A lone tyrosine stands among the phenylalanines, leucines and other largely nonpolar residues of a helical site on a Crp/Fnr family transcriptional regulator from Gammaproteobacteria. This regulator is the target, and the binder is a 65-residue miniprotein with two helices.

Target: MTAKRTVSQFTVSGKAEDHKLAKLLQDNRWFSELPQPVLDDIQAQARYRKLEDGECVYAKDDMPDGLYGVLSGAARISNIGQDGREAVLAILSPGSWFGEVSLFDGLPRSHDTHASGPTELLFIPRQNFQQLLERHAELYPLFMRLLCRRLRLSFTMQEDSALLPLPSRLAKRLLMHAHNYGQTEDSGGRLAVQLSQESLGLMLNSSRQSINKLLKRLEAAGWLQIRYGLIIIADEQALAQLANGEQPEDVSP

Starting binder: SSEEIREMKKELQAVIKEFFELYKKYKSSSDDDDDDSGSLSPKEMKEQFQKFFKELKKILRKLFS

Predicted structure:
Amino acid sequence: MTAKRTVSQFTVSGKAEDHKLAKLLQDNRWFSELPQPVLDDIQAQARYRKLEDGECVYAKDDMPDGLYGVLSGAARISNIGQDGREAVLAILSPGSWFGEVSLFDGLPRSHDTHASGPTELLFIPRQNFQQLLERHAELYPLFMRLLCRRLRLSFTMQEDSALLPLPSRLAKRLLMHAHNYGQTEDSGGRLAVQLSQESLGLMLNSSRQSINKLLKRLEAAGWLQIRYGLIIIADEQALAQLANGEQPEDVSP
Amino acid sequence: SSEEIREMKKELQAVIKEFFELYKKYKSSSDDDDDDSGSLSPKEMKEQFQKFFKELKKILRKLFS
């Protein structure tokens, strides 16, 4: 049985979406290394979804339906907290991919995902993604490298916990998250991070109260601004110096 | 413990090495048009990737436990 599938032309709605996808693939540092025929096939398999603010992409415990990418707008990753309120874990900006872990482990989605504002998503259905993997084994080392980089970031954060005091660990975590998942705040191009203080506490093995106290100290110093659910980096260089002055190294497998 | 993580890293590294050795053989096989017999299959690549992914997830769970 041939593993190849005929690509449906109905997944492409117009030239503007094709251009956005082509640019996203070329600007993504990991995807830009793929041979052009592989990139062309990804584009041919992709479908587009337009969503209004607050529309559901998928819910926690859904079986995985495919791989997603943000073309415009934003994707909000969240869980329902113990108090029944939404705990926003991340806001993914254009160029971000998501939903891959469930495709590889076969487990249900771990989080809810909704559009934040008017949003265009790239979508590769699960079966199409499986066929891409069968046609282009080059994708396996790509995803292996991407996942290894995430793991190296996790090791770096664990090592820093053993060597750095809490203020430095918080600063480093905020900068790392902003560069990986952050958004540009409209009024000045400043990086902003959508992380709750509860989530920061869990990440740093510290109480929410300790995180709040520390964040207020950094805000008083003028290095960040605290908004509801949002932390704006007002002085990236000062935070970098507190974090020991380094961005996480670019890690390749 | 840090010793436990170190051993998990060694196992992950071994699986990564096996994957790239297999991938190298797969690339050589796919460049030969008449090589359907005795060559590695995409299924074998998928299986080795899943072995890598499983080891990766073990480490991530331990790091955040």

Every structure and every change in binding described here comes from computation, not experiment.

The tyrosine is the target's Tyr140. From there, a greasy strip runs past Met144, Leu147 and Leu151 to Phe155, bordered by acidic residues such as Asp105 and Glu159. The binder lays both helices along it, with Phe19, Phe49, Phe52 and Phe53 toward the Tyr140 end and Ile59 and Leu63 at the other. Each design is made from the running best, initially the starting binder, and compared with it.

The first design combines L12Y, Y23S and F49E, and the modelled interaction gets much weaker. No reliable pose emerges, so only the old contacts can guide us. The binder's Phe49 lay against the target's Phe104, Tyr140, Phe143 and Met144, where a glutamate would pay heavily to shed its water. Serine also removes the ring that met the target's Glu138 and Pro141, while tyrosine enlarges a residue that only grazed Leu151. Any of these could contribute.

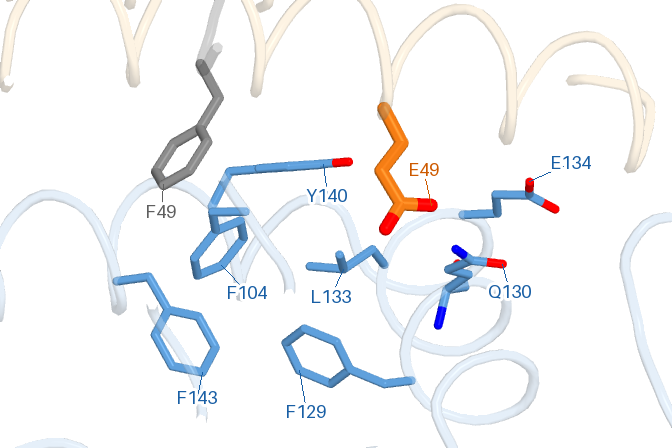
F49E laid onto the earlier pose near Phe104, Tyr140 and Phe143, with the old side chain gray, the new one orange and target residues blue. Dashes in these pictures mark polar contacts in a single prediction; only those that persist from model to model count as bonds in the text.

M45L with E55K is predicted to boost binding. The binder's Met45 rested on the target's Tyr140, whereas the leucine just brushes Ala137. Position 55 has no lasting target contact with either charge, and the binder's Ile5 newly reaches the target's Phe155. These contacts do not clearly explain the gain, though lysine might steady the helix or suit the site's acidic borders. Both mutations enter the running best.

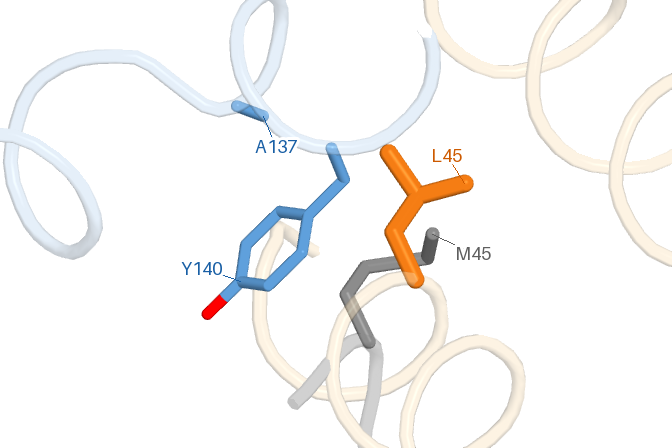
M45L beside the target's Ala137 and Tyr140.

Together, L12K, Y23F and L63H are expected to hurt badly. The complex cannot be placed with confidence. At binder position 23, phenylalanine keeps the ring that met the target's Pro141 and loses only a hydroxyl. The other mutations look harsher, putting a charge near the target's Leu151 and a polar ring where leucine touched Phe155, but their effects cannot be separated.

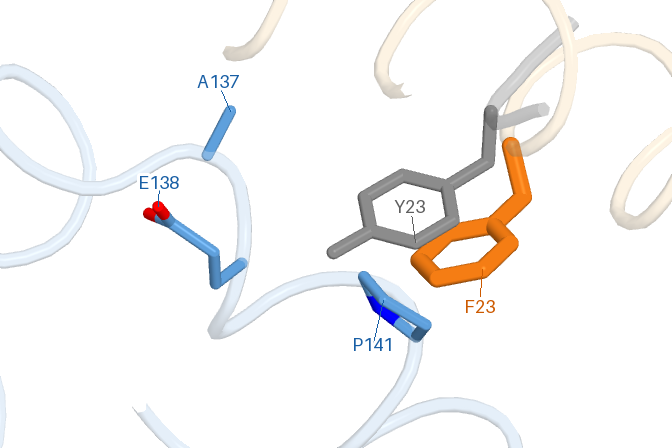
Y23F laid onto the earlier pose, with the target's Ala137, Glu138 and Pro141.

With P42K and K46I, predicted binding is essentially unchanged. The binder's Pro42 barely reached the target's Ala137, and its replacement hydrogen-bonds to the backbone of Glu134. Isoleucine at 46 leans on the target's Tyr140 as lysine did, suggesting that this contact needs only a stretch of hydrocarbon. An exposed hydrogen bond competes with water and may add little. Neither mutation is kept.

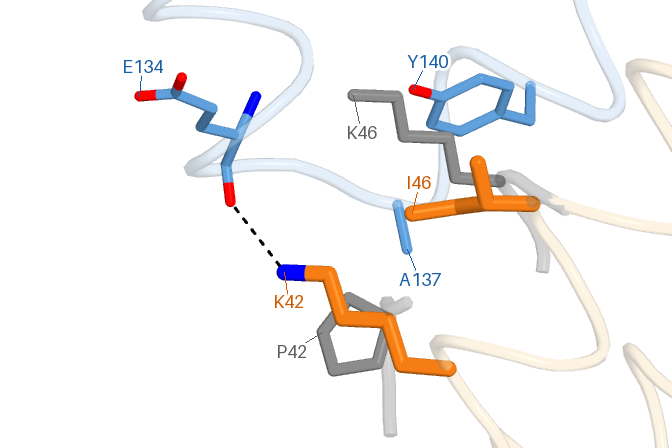
P42K and K46I near the target's Glu134, Ala137 and Tyr140.

K9R, L60H and L63F leave the modelled interaction about as strong as before. Arginine at binder position 9 keeps the contact with the target's Phe155, adding a hydrogen bond to Thr156 and a salt bridge to Glu159. Histidine replaces leucine against Leu151, and the new phenylalanine extends from Phe155 to Ser154 and Gln158. However, the binder's Ile16 and Phe20 both leave the target's Met144, so gains at one end may be offset by losses farther along. The running best stands.

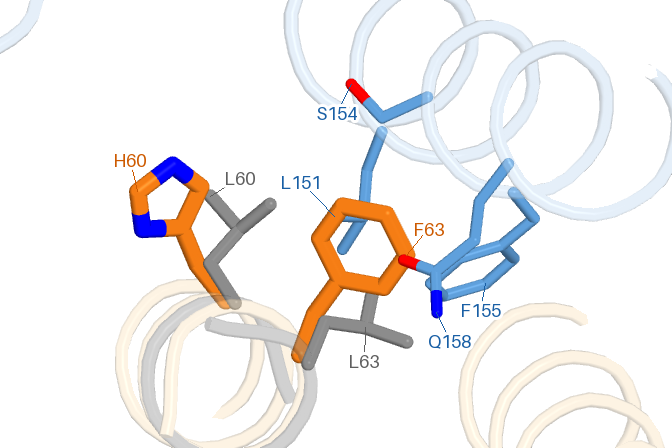
L63F and L60H with the target's Leu151, Ser154, Phe155 and Gln158.

A design carrying F20D and F49Q is expected to be a far weaker binder. It yields no dependable pose. The binder's Phe20 had covered the target's Pro141, Met144 and Arg145, so two aromatic rings around Met144 disappear at once. Glutamine at 49 is uncharged, but its amide still needs hydrogen-bond partners that this oily patch is unlikely to supply.

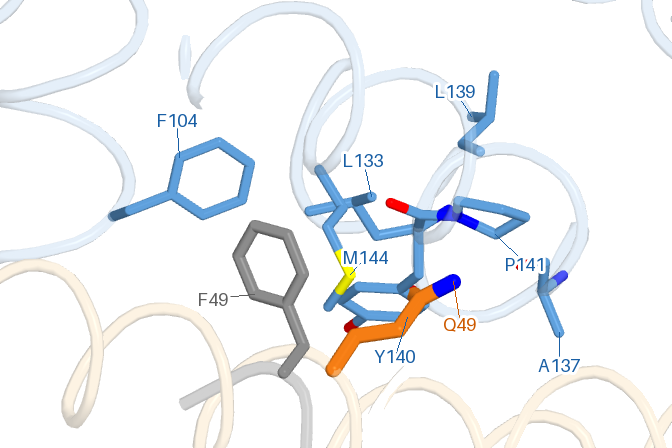
F49Q laid onto the earlier pose, with target residues including Phe104, Tyr140 and Met144.

Pairing Y23S with F49I is predicted to diminish binding sharply. Again, the pose is uncertain. Isoleucine preserves nonpolar character at binder position 49, but a short, branched side chain may be unable to span the target's Phe104, Tyr140, Phe143 and Met144 as the flat ring did. Serine simultaneously withdraws the ring from the target's Pro141, so this design cannot settle whether shape at 49 is the cause.

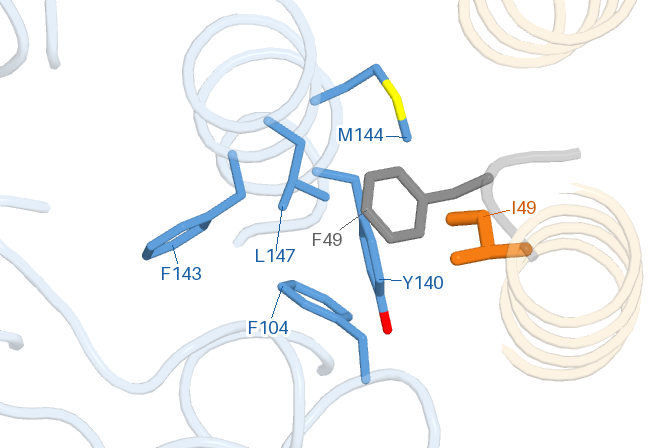
F49I among the target's Phe104, Tyr140, Phe143, Met144 and Leu147.

When K57F and L63N are introduced, the modelled interaction becomes far weaker. No trustworthy arrangement is found. The binder's Lys57 formed a salt bridge with the target's Asp105, which phenylalanine cannot do, and asparagine is a small, polar substitute for leucine against Phe155. Both polar replacements at binder position 63 have now appeared in designs that fare poorly, while phenylalanine was tolerated. That suggests a preference for a nonpolar side chain.

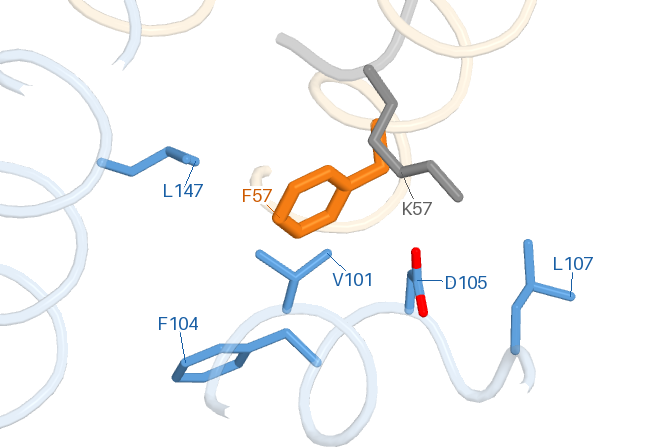
K57F near the target's Val101, Phe104, Asp105 and Leu107.

M8L, F20R and L60Q are collectively expected to help. Leucine at binder position 8 settles on the target's Phe155, where methionine had no persistent contact. Arginine at 20 only skims Met144, giving up most of the old ring's packing, and glutamine at 60 retains the contact with Leu151. The first helix also engages more closely elsewhere: the binder's Ile5 and Lys9 meet the target's Glu159, the latter through a salt bridge, and Leu12 rests on Leu151.

A better fit at the Phe155 end plausibly outweighs the lost packing, although no single mutation can take the credit. Evidently the binder can do without Phe20, which casts more suspicion on F49Q, or on aspartate specifically, in the earlier F20D design. All three mutations are carried forward.

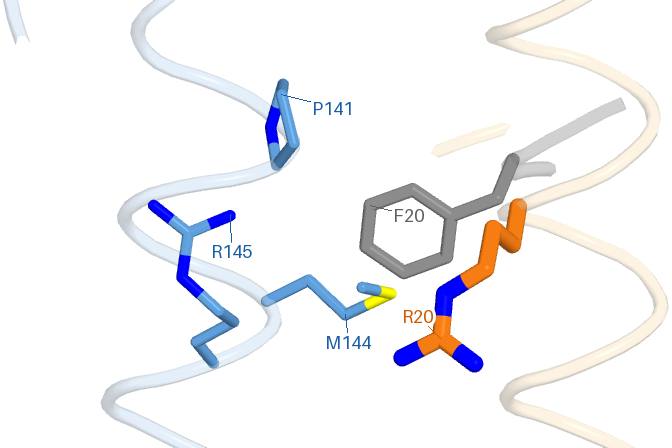
F20R alongside the target's Pro141, Met144 and Arg145.

F19L and F53A produce what is expected to be a much weaker binder. Its pose is unresolved. The binder's Phe53 had spread across the target's Val101, Phe104, Asp105 and Leu147, and alanine's methyl group could cover little of that surface. Leucine at 19 also trims a side chain that touched Tyr140 and Met144. Both replacements are nonpolar, so lost volume and shape are the likely problems.

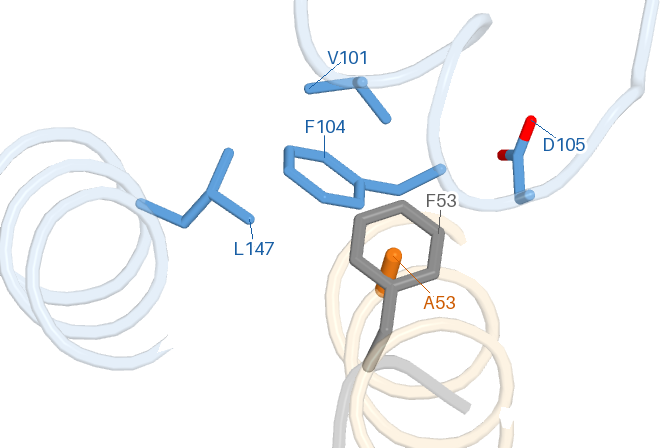
F53A facing the target's Val101, Phe104, Asp105 and Leu147.

The combination of L8Y and Q13Y is predicted to diminish binding greatly. Tyrosine at binder position 8 still meets the target's Phe155, while the one at 13 loses glutamine's faint contact with Arg152. Farther along, the binder's Ile16 moves from the target's Met144 to Arg152, and Phe19 leaves Tyr140 and reaches Arg145. The added bulk may displace the first helix from the nonpolar strip.

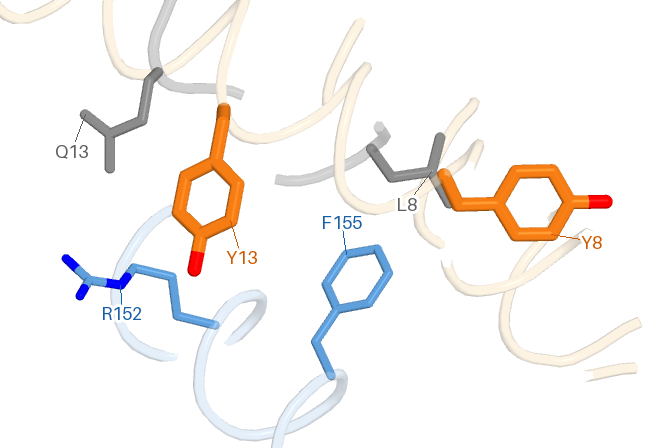
L8Y and Q13Y with the target's Arg152 and Phe155.

K46R plus F49Y is expected to hurt considerably. Arginine at binder position 46 keeps the contact with the target's Tyr140 and adds Glu134. Tyrosine at 49 also touches Tyr140, but loses Phe104, Phe143 and Met144. Its hydroxyl may be too bulky or too polar for the space that phenylalanine occupied. Position 46 accepted isoleucine earlier, making F49Y the likelier cause, although it is not tested alone.

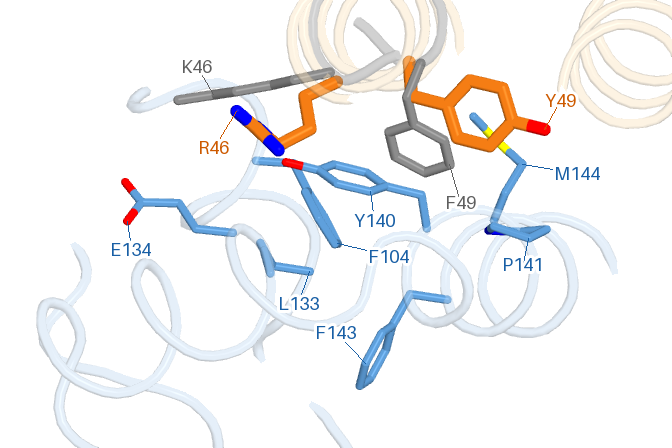
F49Y and K46R among target residues including Phe104, Glu134, Tyr140, Phe143 and Met144.

With K9P and Q13M, the modelled interaction gets weaker. Proline at binder position 9 still touches the target's Phe155 but cannot form lysine's salt bridge with Glu159. It also lacks the backbone hydrogen that a helix uses for bonding, and a local distortion could explain why the binder's Ile5 loses both target residues. Methionine at 13 finds no stable partner in place of glutamine's glancing contact with the target's Arg152.

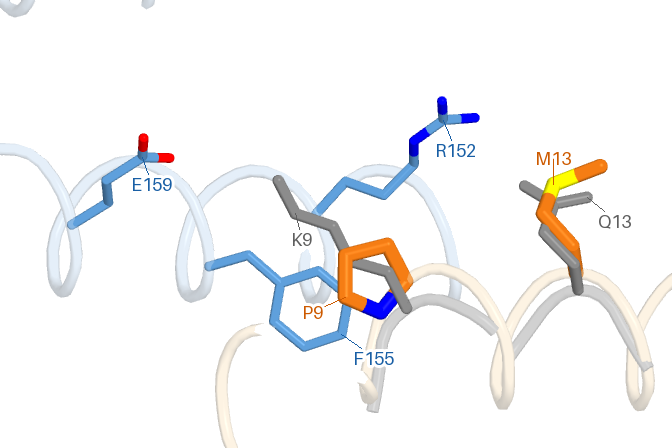
K9P and Q13M near the target's Arg152, Phe155 and Glu159.

I5H and Y23G are likewise predicted to diminish binding. Histidine preserves isoleucine's contacts with the target's Phe155 and Glu159 and adds a hydrogen bond to the glutamate. Glycine, however, abandons the target's Ala137 and Pro141 and tends to loosen helices. The binder's Phe19 slips off the target's Tyr140, and its Arg20 approaches the similarly charged Arg152. Losing the ring at 23 probably costs more than the new bond returns.

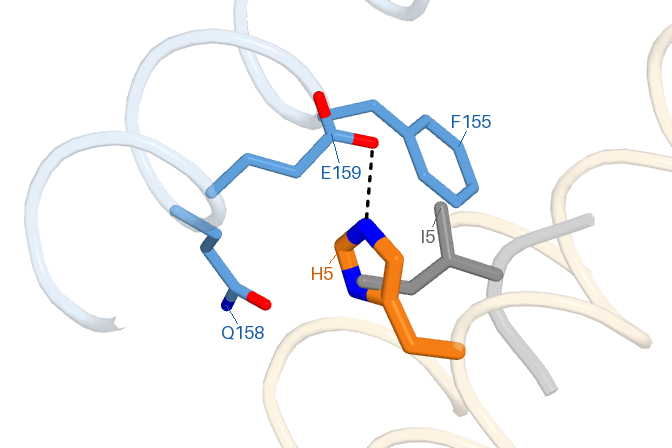
I5H beside the target's Phe155, Gln158 and Glu159.

Under F19Y and F52L, the modelled interaction weakens markedly. Tyrosine at binder position 19 keeps the target's Met144 but trades Tyr140 for Pro141 and Arg145, perhaps because its hydroxyl favors more polar surroundings. Leucine at 52 holds Met144 but no longer reaches Cys148 as phenylalanine did. The binder's Arg20 again nears the target's Arg152. Two seemingly conservative mutations thus appear to unsettle the packing around Met144.

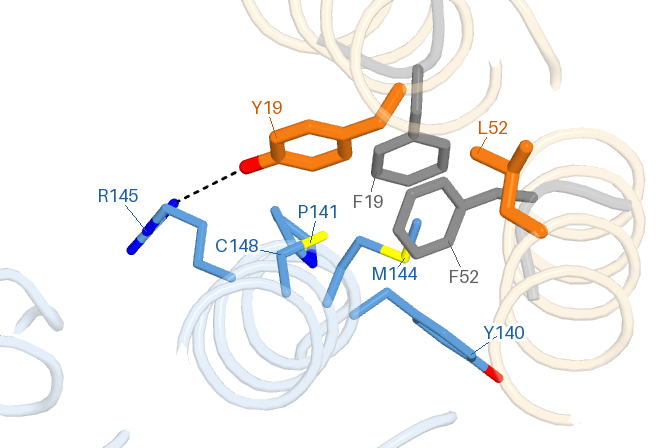
F19Y and F52L with the target's Tyr140, Pro141, Met144, Arg145 and Cys148.

I16T with Q48A is expected to make a stronger binder. Isoleucine at binder position 16 touched the target's Met144 and Cys148, and the smaller threonine retains only Met144. Position 48 has no sustained target contact before or after. The contacts leave this gain unexplained, though alanine favors helices and threonine might relieve crowding. Both mutations are kept.

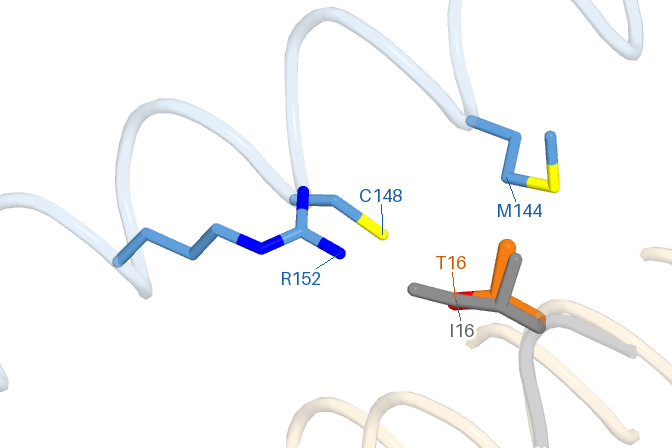
I16T near the target's Met144, Cys148 and Arg152.

This design is the best overall, carrying M8L, I16T, F20R, M45L, Q48A, E55K and L60Q. It is expected to be a far stronger binder than the starting design, and its interface is modelled with confidence.

Final binder: SSEEIRELKKELQAVTKEFRELYKKYKSSSDDDDDDSGSLSPKELKEAFQKFFKKLKKIQRKLFS

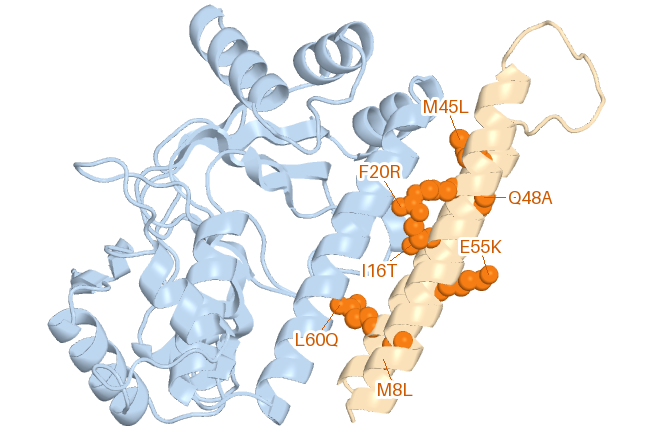
The whole final complex, with the target pale blue, the binder pale orange and side chains that differ from the start shown as orange spheres.

For this target, the predictions favor a core of phenylalanines on the binder: Phe49 against the target's Phe104, Tyr140, Phe143 and Met144, Phe53 over Val101, Phe104 and Leu147, and Phe19 and Phe52 around Met144. The case is strongest at 49, where every replacement appears in a design predicted to be much weaker, though always alongside other mutations. The binder's Tyr23 is best retained over the target's Ala137 and Pro141.

Toward the target's Leu151 and Phe155, the predictions favor aliphatic side chains at binder positions 5, 8, 12, 56 and 59, and leucine or phenylalanine at 63. Lysine or arginine at 9 can pair with the target's Glu159, while binder positions 16, 20 and 60 accept threonine, arginine and glutamine, respectively. The changes to avoid are shrinking the core rings or making them more polar, adding tyrosines together at 8 and 13, and placing proline or glycine within the first helix.